User: Which surface of the target does this nanobody cover? The target is a NUDIX hydrolase from Burkholderia metallica.

Target sequence: MRERATVLCRRGDRILLVARSHARWALPGGRPKPDESLSDAARRELAEETGLACRNLRYLFRAAGKHKLHHVFLADLDAHAVARPSREIAHCAWFDRQAIASIDCSAPTPAIVELALDMTLDAPPVLFMIHVDAAQAVPTE

Starting nanobody: QLQLVESGGGLVQAGGSMRLSCAASRNIPRYVMGWHRQAPGKQRELVAKILYDIAAYADSVKGRFTISRDNTKNTVYLQMNSLKVEDTAVYYCAARLSSGSERYWGQGTQVTVSS

The predicted pose of the binder on its target:
Amino acid sequence: MRERATVLCRRGDRILLVARSHARWALPGGRPKPDESLSDAARRELAEETGLACRNLRYLFRAAGKHKLHHVFLADLDAHAVARPSREIAHCAWFDRQAIASIDCSAPTPAIVELALDMTLDAPPVLFMIHVDAAQAVPTE
Amino acid sequence: QLQLVESGGGLVQAGGSMRLSCAASRNIPRYVMGWHRQAPGKQRELVAKILYDIAAYADSVKGRFTISRDNTKNTVYLQMNSLKVEDTAVYYCAARLSSGSERYWGQGTQVTVSS
Repeated sequence: MRERATVLCRRGDRILLVARSHARWALPGGRPKPDESLSDAARRELAEETGLACRNLRYLFRAAGKHKLHHVFLADLDAHAVARPSREIAHCAWFDRQAIASIDCSAPTPAIVELALDMTLDAPPVLFMIHVDAAQAVPTE
Repeated sequence: QLQLVESGGGLVQAGGSMRLSCAASRNIPRYVMGWHRQAPGKQRELVAKILYDIAAYADSVKGRFTISRDNTKNTVYLQMNSLKVEDTAVYYCAARLSSGSERYWGQGTQVTVSS
């Protein structure tokens, strides 16, 4: 099963999605390079696709689908950070949670978003932010 | 209203296996279904969640537990293998409609893992 670093960026109730030209919307992310950690891949893909730099990443969960194993990270962004499409990404946009169910997303994206958001409801925000540490937040297989 | 009824709990020796079931009172295909657990004196914690065919697991149970669903029976399962004493808890079924905020809970089923 192919592994992928997948990044959830939240701003209030909105989630950042990206799309290539004529492609469905998806969460930012991609495969790690050889010898690259999943958290380093998450940071690199976010920057390459959107120009965003995150302060911290928190590992949320693994999501096992039929073809891919998604390692889902929550990115801590500056409150005023502006996403700009870069490289092969043609569009970046912030979507309300409810809109994600009705827009043209890649097949796993709406489910991953809902699972990630549901998980954040189970922890207090301060505790959640305190445990975001690249060395401790990324599980080793 | 959505009602959830857990079953399948009980006493099991460490290293053993157990399967929990959660029967829902209505169709669940658009619900995020999940299992949480609460050990004595601790806060309730997530164990596993599933939406459509995408499952997510807490790190403490990865590789040992499997969540699955049967939409024709409105039932969600938790297959628990290689059980540890630390898995002892009341296990709760949870459901939340996609894009909704309200979560429904079952009554819980006790799982006790003896050494």

Reply: The modelled site spans a helical stretch toward the target's C-terminus and a neighbouring strand, with both charged and nonpolar side chains. All structures and effects on binding here come from computation, not experiment. Residues are numbered sequentially along each chain, not by an antibody scheme.

User: What does p.Asp53Glu do in the binder's CDR2?

Reply: It is predicted to be harmless, with no real gain. The side chain lengthens and keeps its charge, but neither the start nor the mutant has a reliable placement on the target, so contacts cannot be compared.

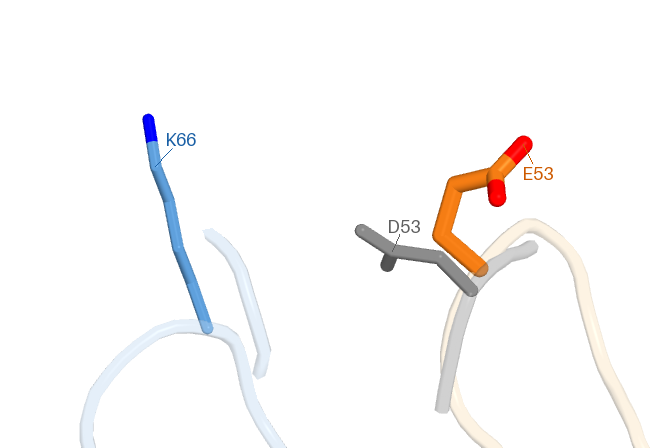
The p.Asp53Glu site, with the old side chain in gray, the new one in orange and target Lys66 in blue. These views use one predicted model apiece and draw its polar contacts as dashes; some don't hold up in repeat predictions, and the text doesn't count them.

User: And p.Arg103Glu, in CDR3?

Reply: This charge reversal is predicted to be harmful. The site may disfavor an acid here, though the binder's placement is too uncertain to say.

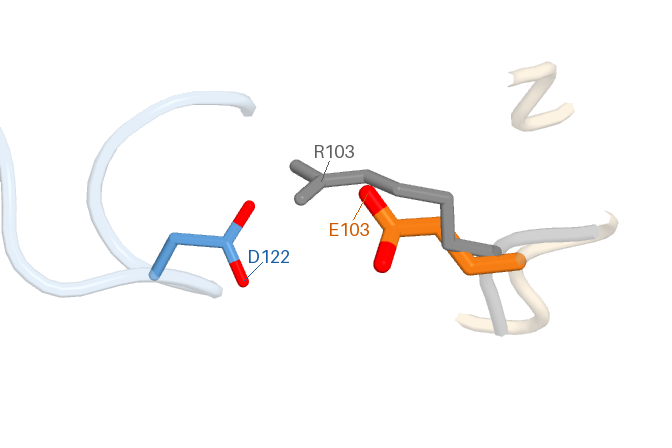
Mutation p.Arg103Glu near target Asp122, with the old binder laid onto the new pose.

User: What about p.Lys49Arg, in CDR2?

Reply: The prediction is a harmless swap, no better than the start. The positive charge stays, and the binding mode remains unresolved.

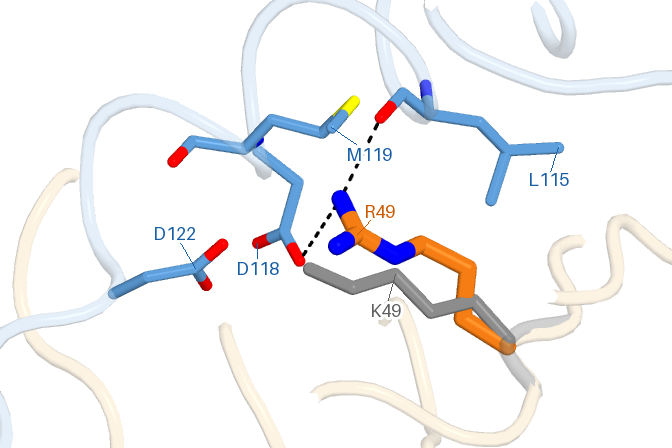
Mutation p.Lys49Arg with target Leu115, Asp118, Met119 and Asp122, the old binder overlaid on the new pose.

User: How does p.Ser98His fare in CDR3?

Reply: It too is predicted to be harmless, and is not kept. An imidazole ring replaces a small hydroxyl without giving the binder a dependable position.

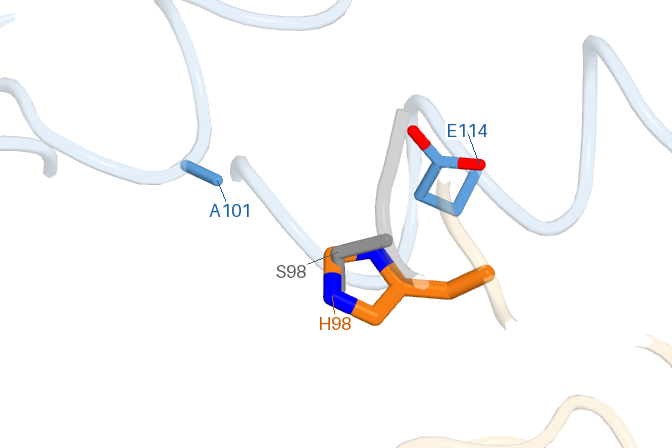
Mutation p.Ser98His with target Ala101 and Glu114.

User: And p.Arg96His, in the same loop?

Reply: A harmful effect is predicted. Histidine is shorter and mostly uncharged, so lost reach or charge may matter, but no trustworthy contacts confirm this.

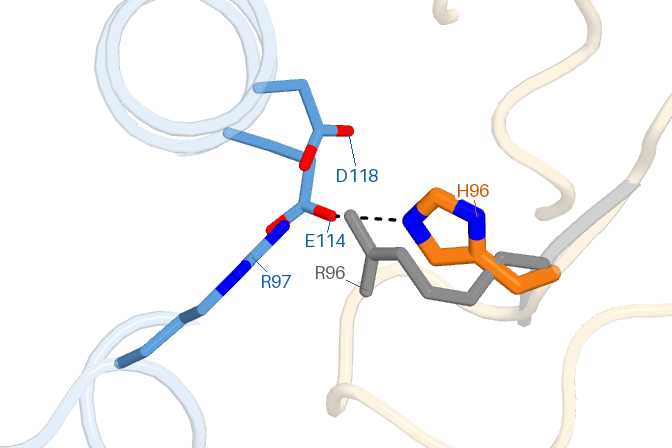
Mutation p.Arg96His with target Arg97, Glu114 and Asp118, the old binder superposed on the new pose.

User: What happens with p.Lys49Phe + p.Arg96Glu?

Reply: The pair is predicted to be harmful, so the start remains the best design so far. Two positive side chains give way to an aromatic ring and an acid. The placement is still uncertain, and neither mutation can be blamed alone.

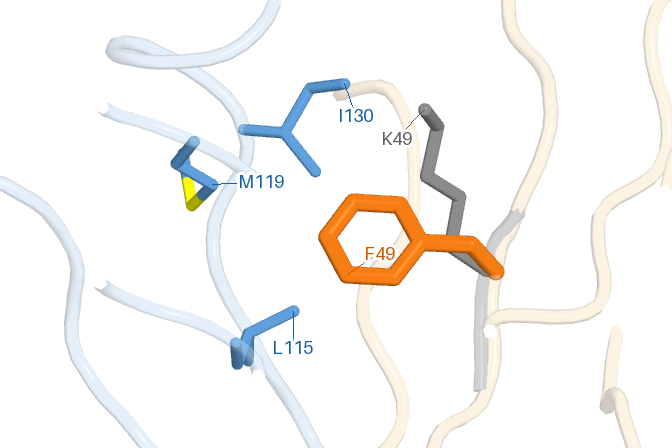
Mutation p.Lys49Phe with target Leu115, Met119 and Ile130, the old binder laid onto the new pose.

User: And p.Ser98Val + p.Arg103Lys?

Reply: Together they are predicted to be helpful, and this mutant becomes the best design so far. The binder now has a credible placement: its Val98 rests against target Glu114, and its Lys103 forms salt bridges with target Asp118 and Asp122. Valine plausibly suits the nonpolar stem of the glutamate while lysine complements the acids, but their contributions cannot be separated.

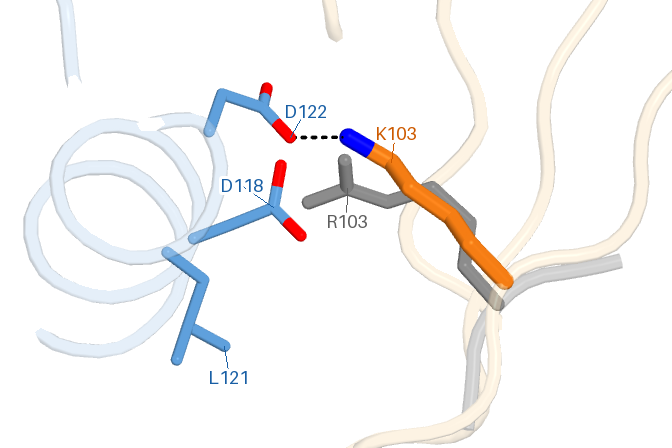
Mutation p.Arg103Lys with target Asp118, Leu121 and Asp122.

User: On that background, what does p.Val32Ile do in CDR1?

Reply: It is predicted to be very helpful, and is carried forward. Valine touches target Asp118, whereas isoleucine, one carbon larger, also reaches Glu114. Binder Arg96 trades its salt bridge with target Glu114 for one with Asp122 and escapes the like charge of target Arg97. Binder Lys49 gains contact with target Phe61, and binder Tyr57 makes a backbone-to-backbone hydrogen bond with target Arg62, although binder Gly100 loses its hydrogen bond to target Arg97. The benefit may come from this wider rearrangement as well as the added packing.

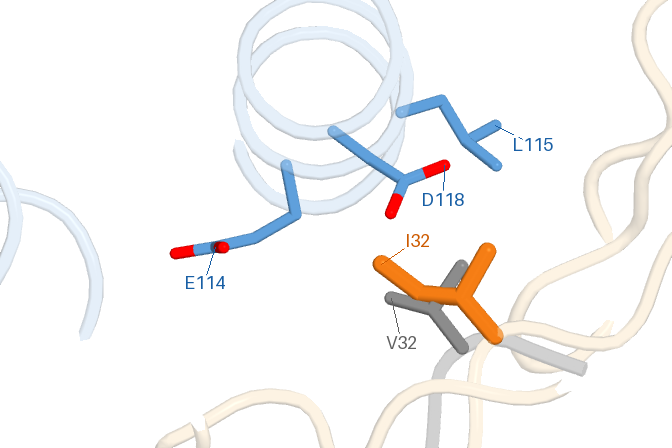
Mutation p.Val32Ile with target Glu114, Leu115 and Asp118.

User: What about p.Ala56Ile, in CDR2?

Reply: This one is predicted to be helpful and joins the best design so far. Alanine meets only target Phe61, while isoleucine also lies against Ala63 and Met119, probably filling a hydrophobic patch between strand and helix. The binder shifts, and its Lys49 leaves target Phe61 and Leu115 to lie along Met119 and pair with Asp122.

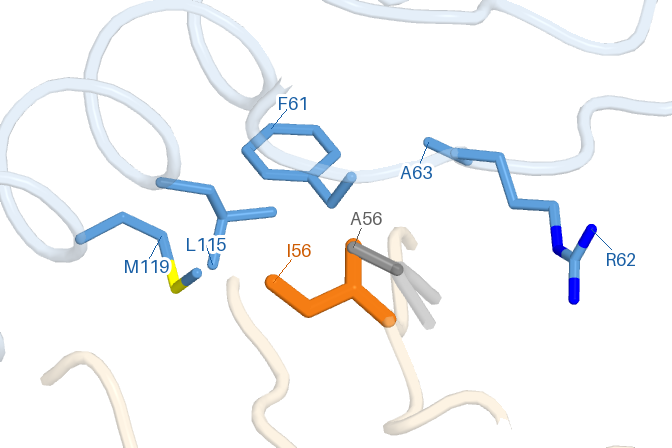
Mutation p.Ala56Ile with target Phe61, Arg62, Ala63, Leu115 and Met119.

User: And p.Ile56Val at that same position?

Reply: It is predicted to be very harmful, so isoleucine stays. Valine keeps target Phe61 but loses Ala63 and Met119, while binder Lys49 regains target Leu115. Being one carbon shorter apparently stops the side chain from spanning the patch.

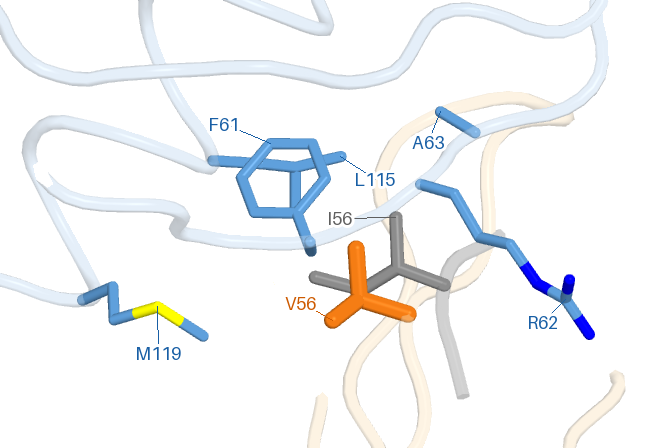
Mutation p.Ile56Val with target Phe61, Arg62, Ala63, Leu115 and Met119.

User: How does p.Ser99Val + p.Lys103Tyr fare in CDR3?

Reply: The combination is predicted to be harmful and is dropped. Binder Ser99 only grazes target Arg97, Gln98 and Glu114, and valine here makes no lasting contact. Binder Tyr103 touches and hydrogen-bonds to target Asp118, but the lysine's salt bridge to Asp122 is gone. As the binder moves, its Arg96 leaves target Leu121 and nears the positive Arg97, and its Lys49 loses target Met119.

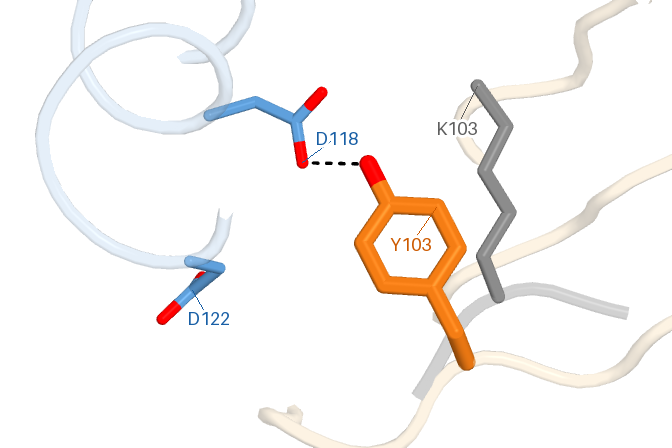
Mutation p.Lys103Tyr with target Asp118 and Asp122.

User: What does p.Ser99Val do alone?

Reply: Alone it is predicted to be harmless, and the best design so far is unchanged. Valine settles against target Arg97 and Gln98, which serine only brushes, to no evident benefit. This points to p.Lys103Tyr as the likely problem in the previous mutant.

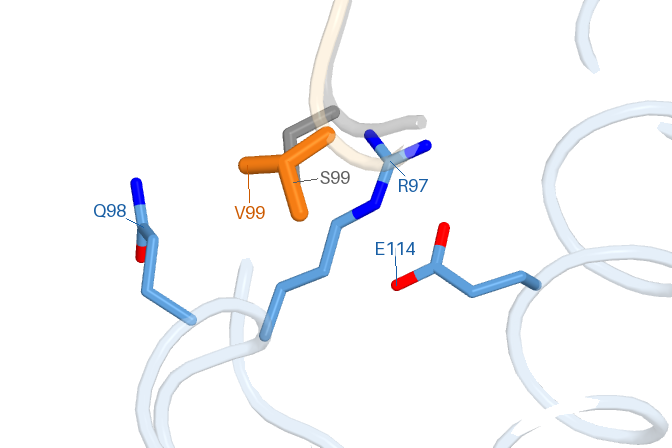
Mutation p.Ser99Val with target Arg97, Gln98 and Glu114.

User: And nearby p.Ser101Asn?

Reply: The predicted effect is harmless, with nothing gained, so serine stays. Neither side chain holds a contact with the target, which probably explains the indifference.

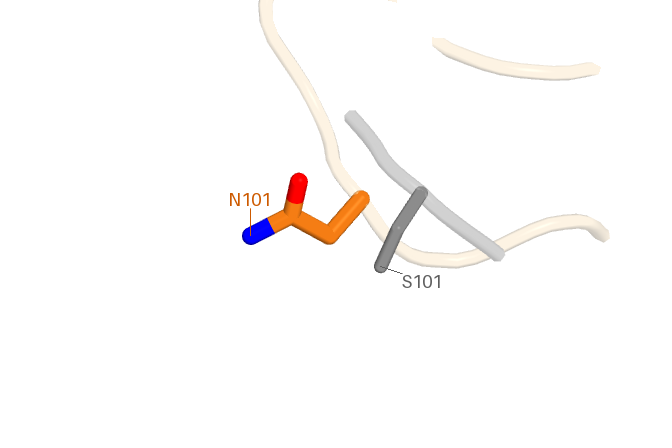
Mutation p.Ser101Asn, with no target residue close enough to draw.

User: What about p.Lys49Arg + p.Ser99Trp?

Reply: This mutant is predicted to be very harmful and is discarded. Binder Arg49 keeps the salt bridges to target Asp118 and Asp122 but leans on Leu115 instead of Met119. Binder Trp99 presses against target Arg97, Gln98 and Ala101, the pose shifts, and the binder's framework Leu46 also loses target Met119. Added bulk may unseat the binder, but either mutation could be responsible: the earlier harmless p.Lys49Arg belongs to a design with no settled placement.

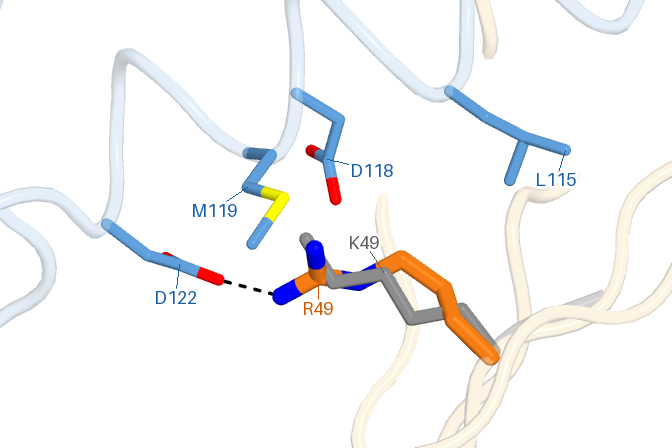
Mutation p.Lys49Arg with target Leu115, Asp118, Met119 and Asp122.

User: How does p.Ile56Trp turn out?

Reply: A very harmful effect is predicted, and isoleucine is retained. Tryptophan touches target Phe61 and Met119 but not Ala63. The binder moves and its Leu46 loses target Met119. New hydrogen bonds from binder Lys49 and Ser99 do not compensate, nor does binder Ile54 reaching target Ala63. Taken with alanine and valine, this suggests the patch needs a particular size and shape as well as hydrophobicity.

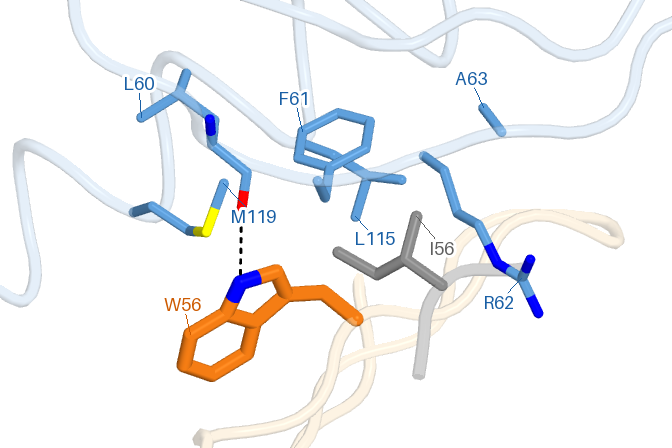
Mutation p.Ile56Trp with target Leu60, Phe61, Arg62, Ala63, Leu115 and Met119.

User: And p.Arg96Trp?

Reply: It is predicted to be harmful. Arginine forms salt bridges with target Asp118 and Asp122 and lies against Leu121, whereas tryptophan only touches and hydrogen-bonds to Asp118. The binder shifts, gaining contacts with target Leu115 and Ala63, but its Ile32 loses target Glu114, and its Leu46 and Lys49 lose target Met119. As with histidine earlier, losing a long, positive side chain is a plausible cause.

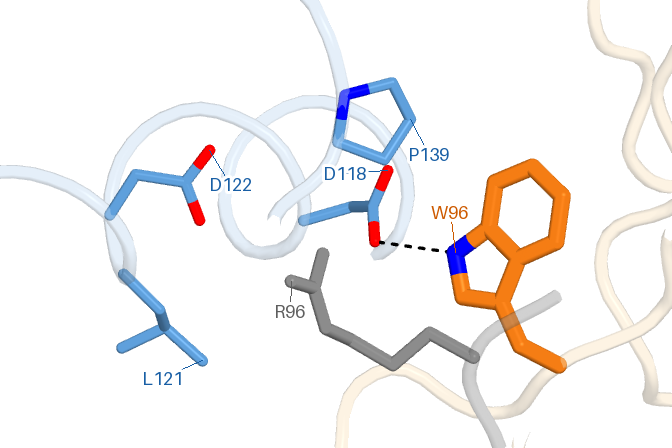
Mutation p.Arg96Trp with target Asp118, Leu121, Asp122 and Pro139.

User: Which design is best overall?

Reply: The one carrying p.Val32Ile + p.Ala56Ile + p.Ser98Val + p.Arg103Lys. It is predicted to be far better than the start, with a confidently modelled interface.

Final sequence: QLQLVESGGGLVQAGGSMRLSCAASRNIPRYIMGWHRQAPGKQRELVAKILYDIAIYADSVKGRFTISRDNTKNTVYLQMNSLKVEDTAVYYCAARLVSGSEKYWGQGTQVTVSS

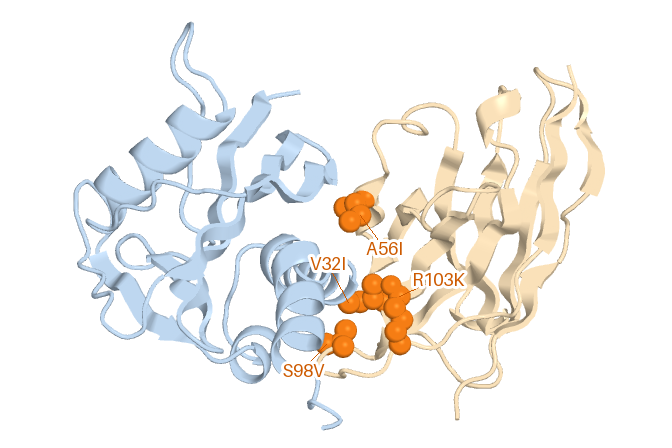
The whole final complex, with the target in pale blue, the binder in pale orange and the side chains that differ from the start as orange spheres.

User: So what does this target want from a binder?

Reply: The predictions favor positive side chains facing target Asp118 and Asp122, supplied by binder Lys49, Arg96 and Lys103. Beside these, they favor branched nonpolar side chains: binder Ile32 against target Glu114 and Asp118, and binder Ile56 across target Phe61, Ala63 and Met119. Binder Val98 also meets target Glu114, though its own contribution is not isolated.

Binder Leu46, Leu51, Tyr52 and Ile54 together cover target Ala111, Leu115 and Met119, but no mutant tests them. Also untested is the close approach of like charges between binder Lys62 and target Arg62. Binder positions 99 and 101 tolerate the modest changes tried singly.

The predictions argue against acidic or aromatic replacements at binder positions 96 and 103, against enlarging 49 and 99 together, and against either shrinking Ile56 or replacing it with something as bulky as tryptophan.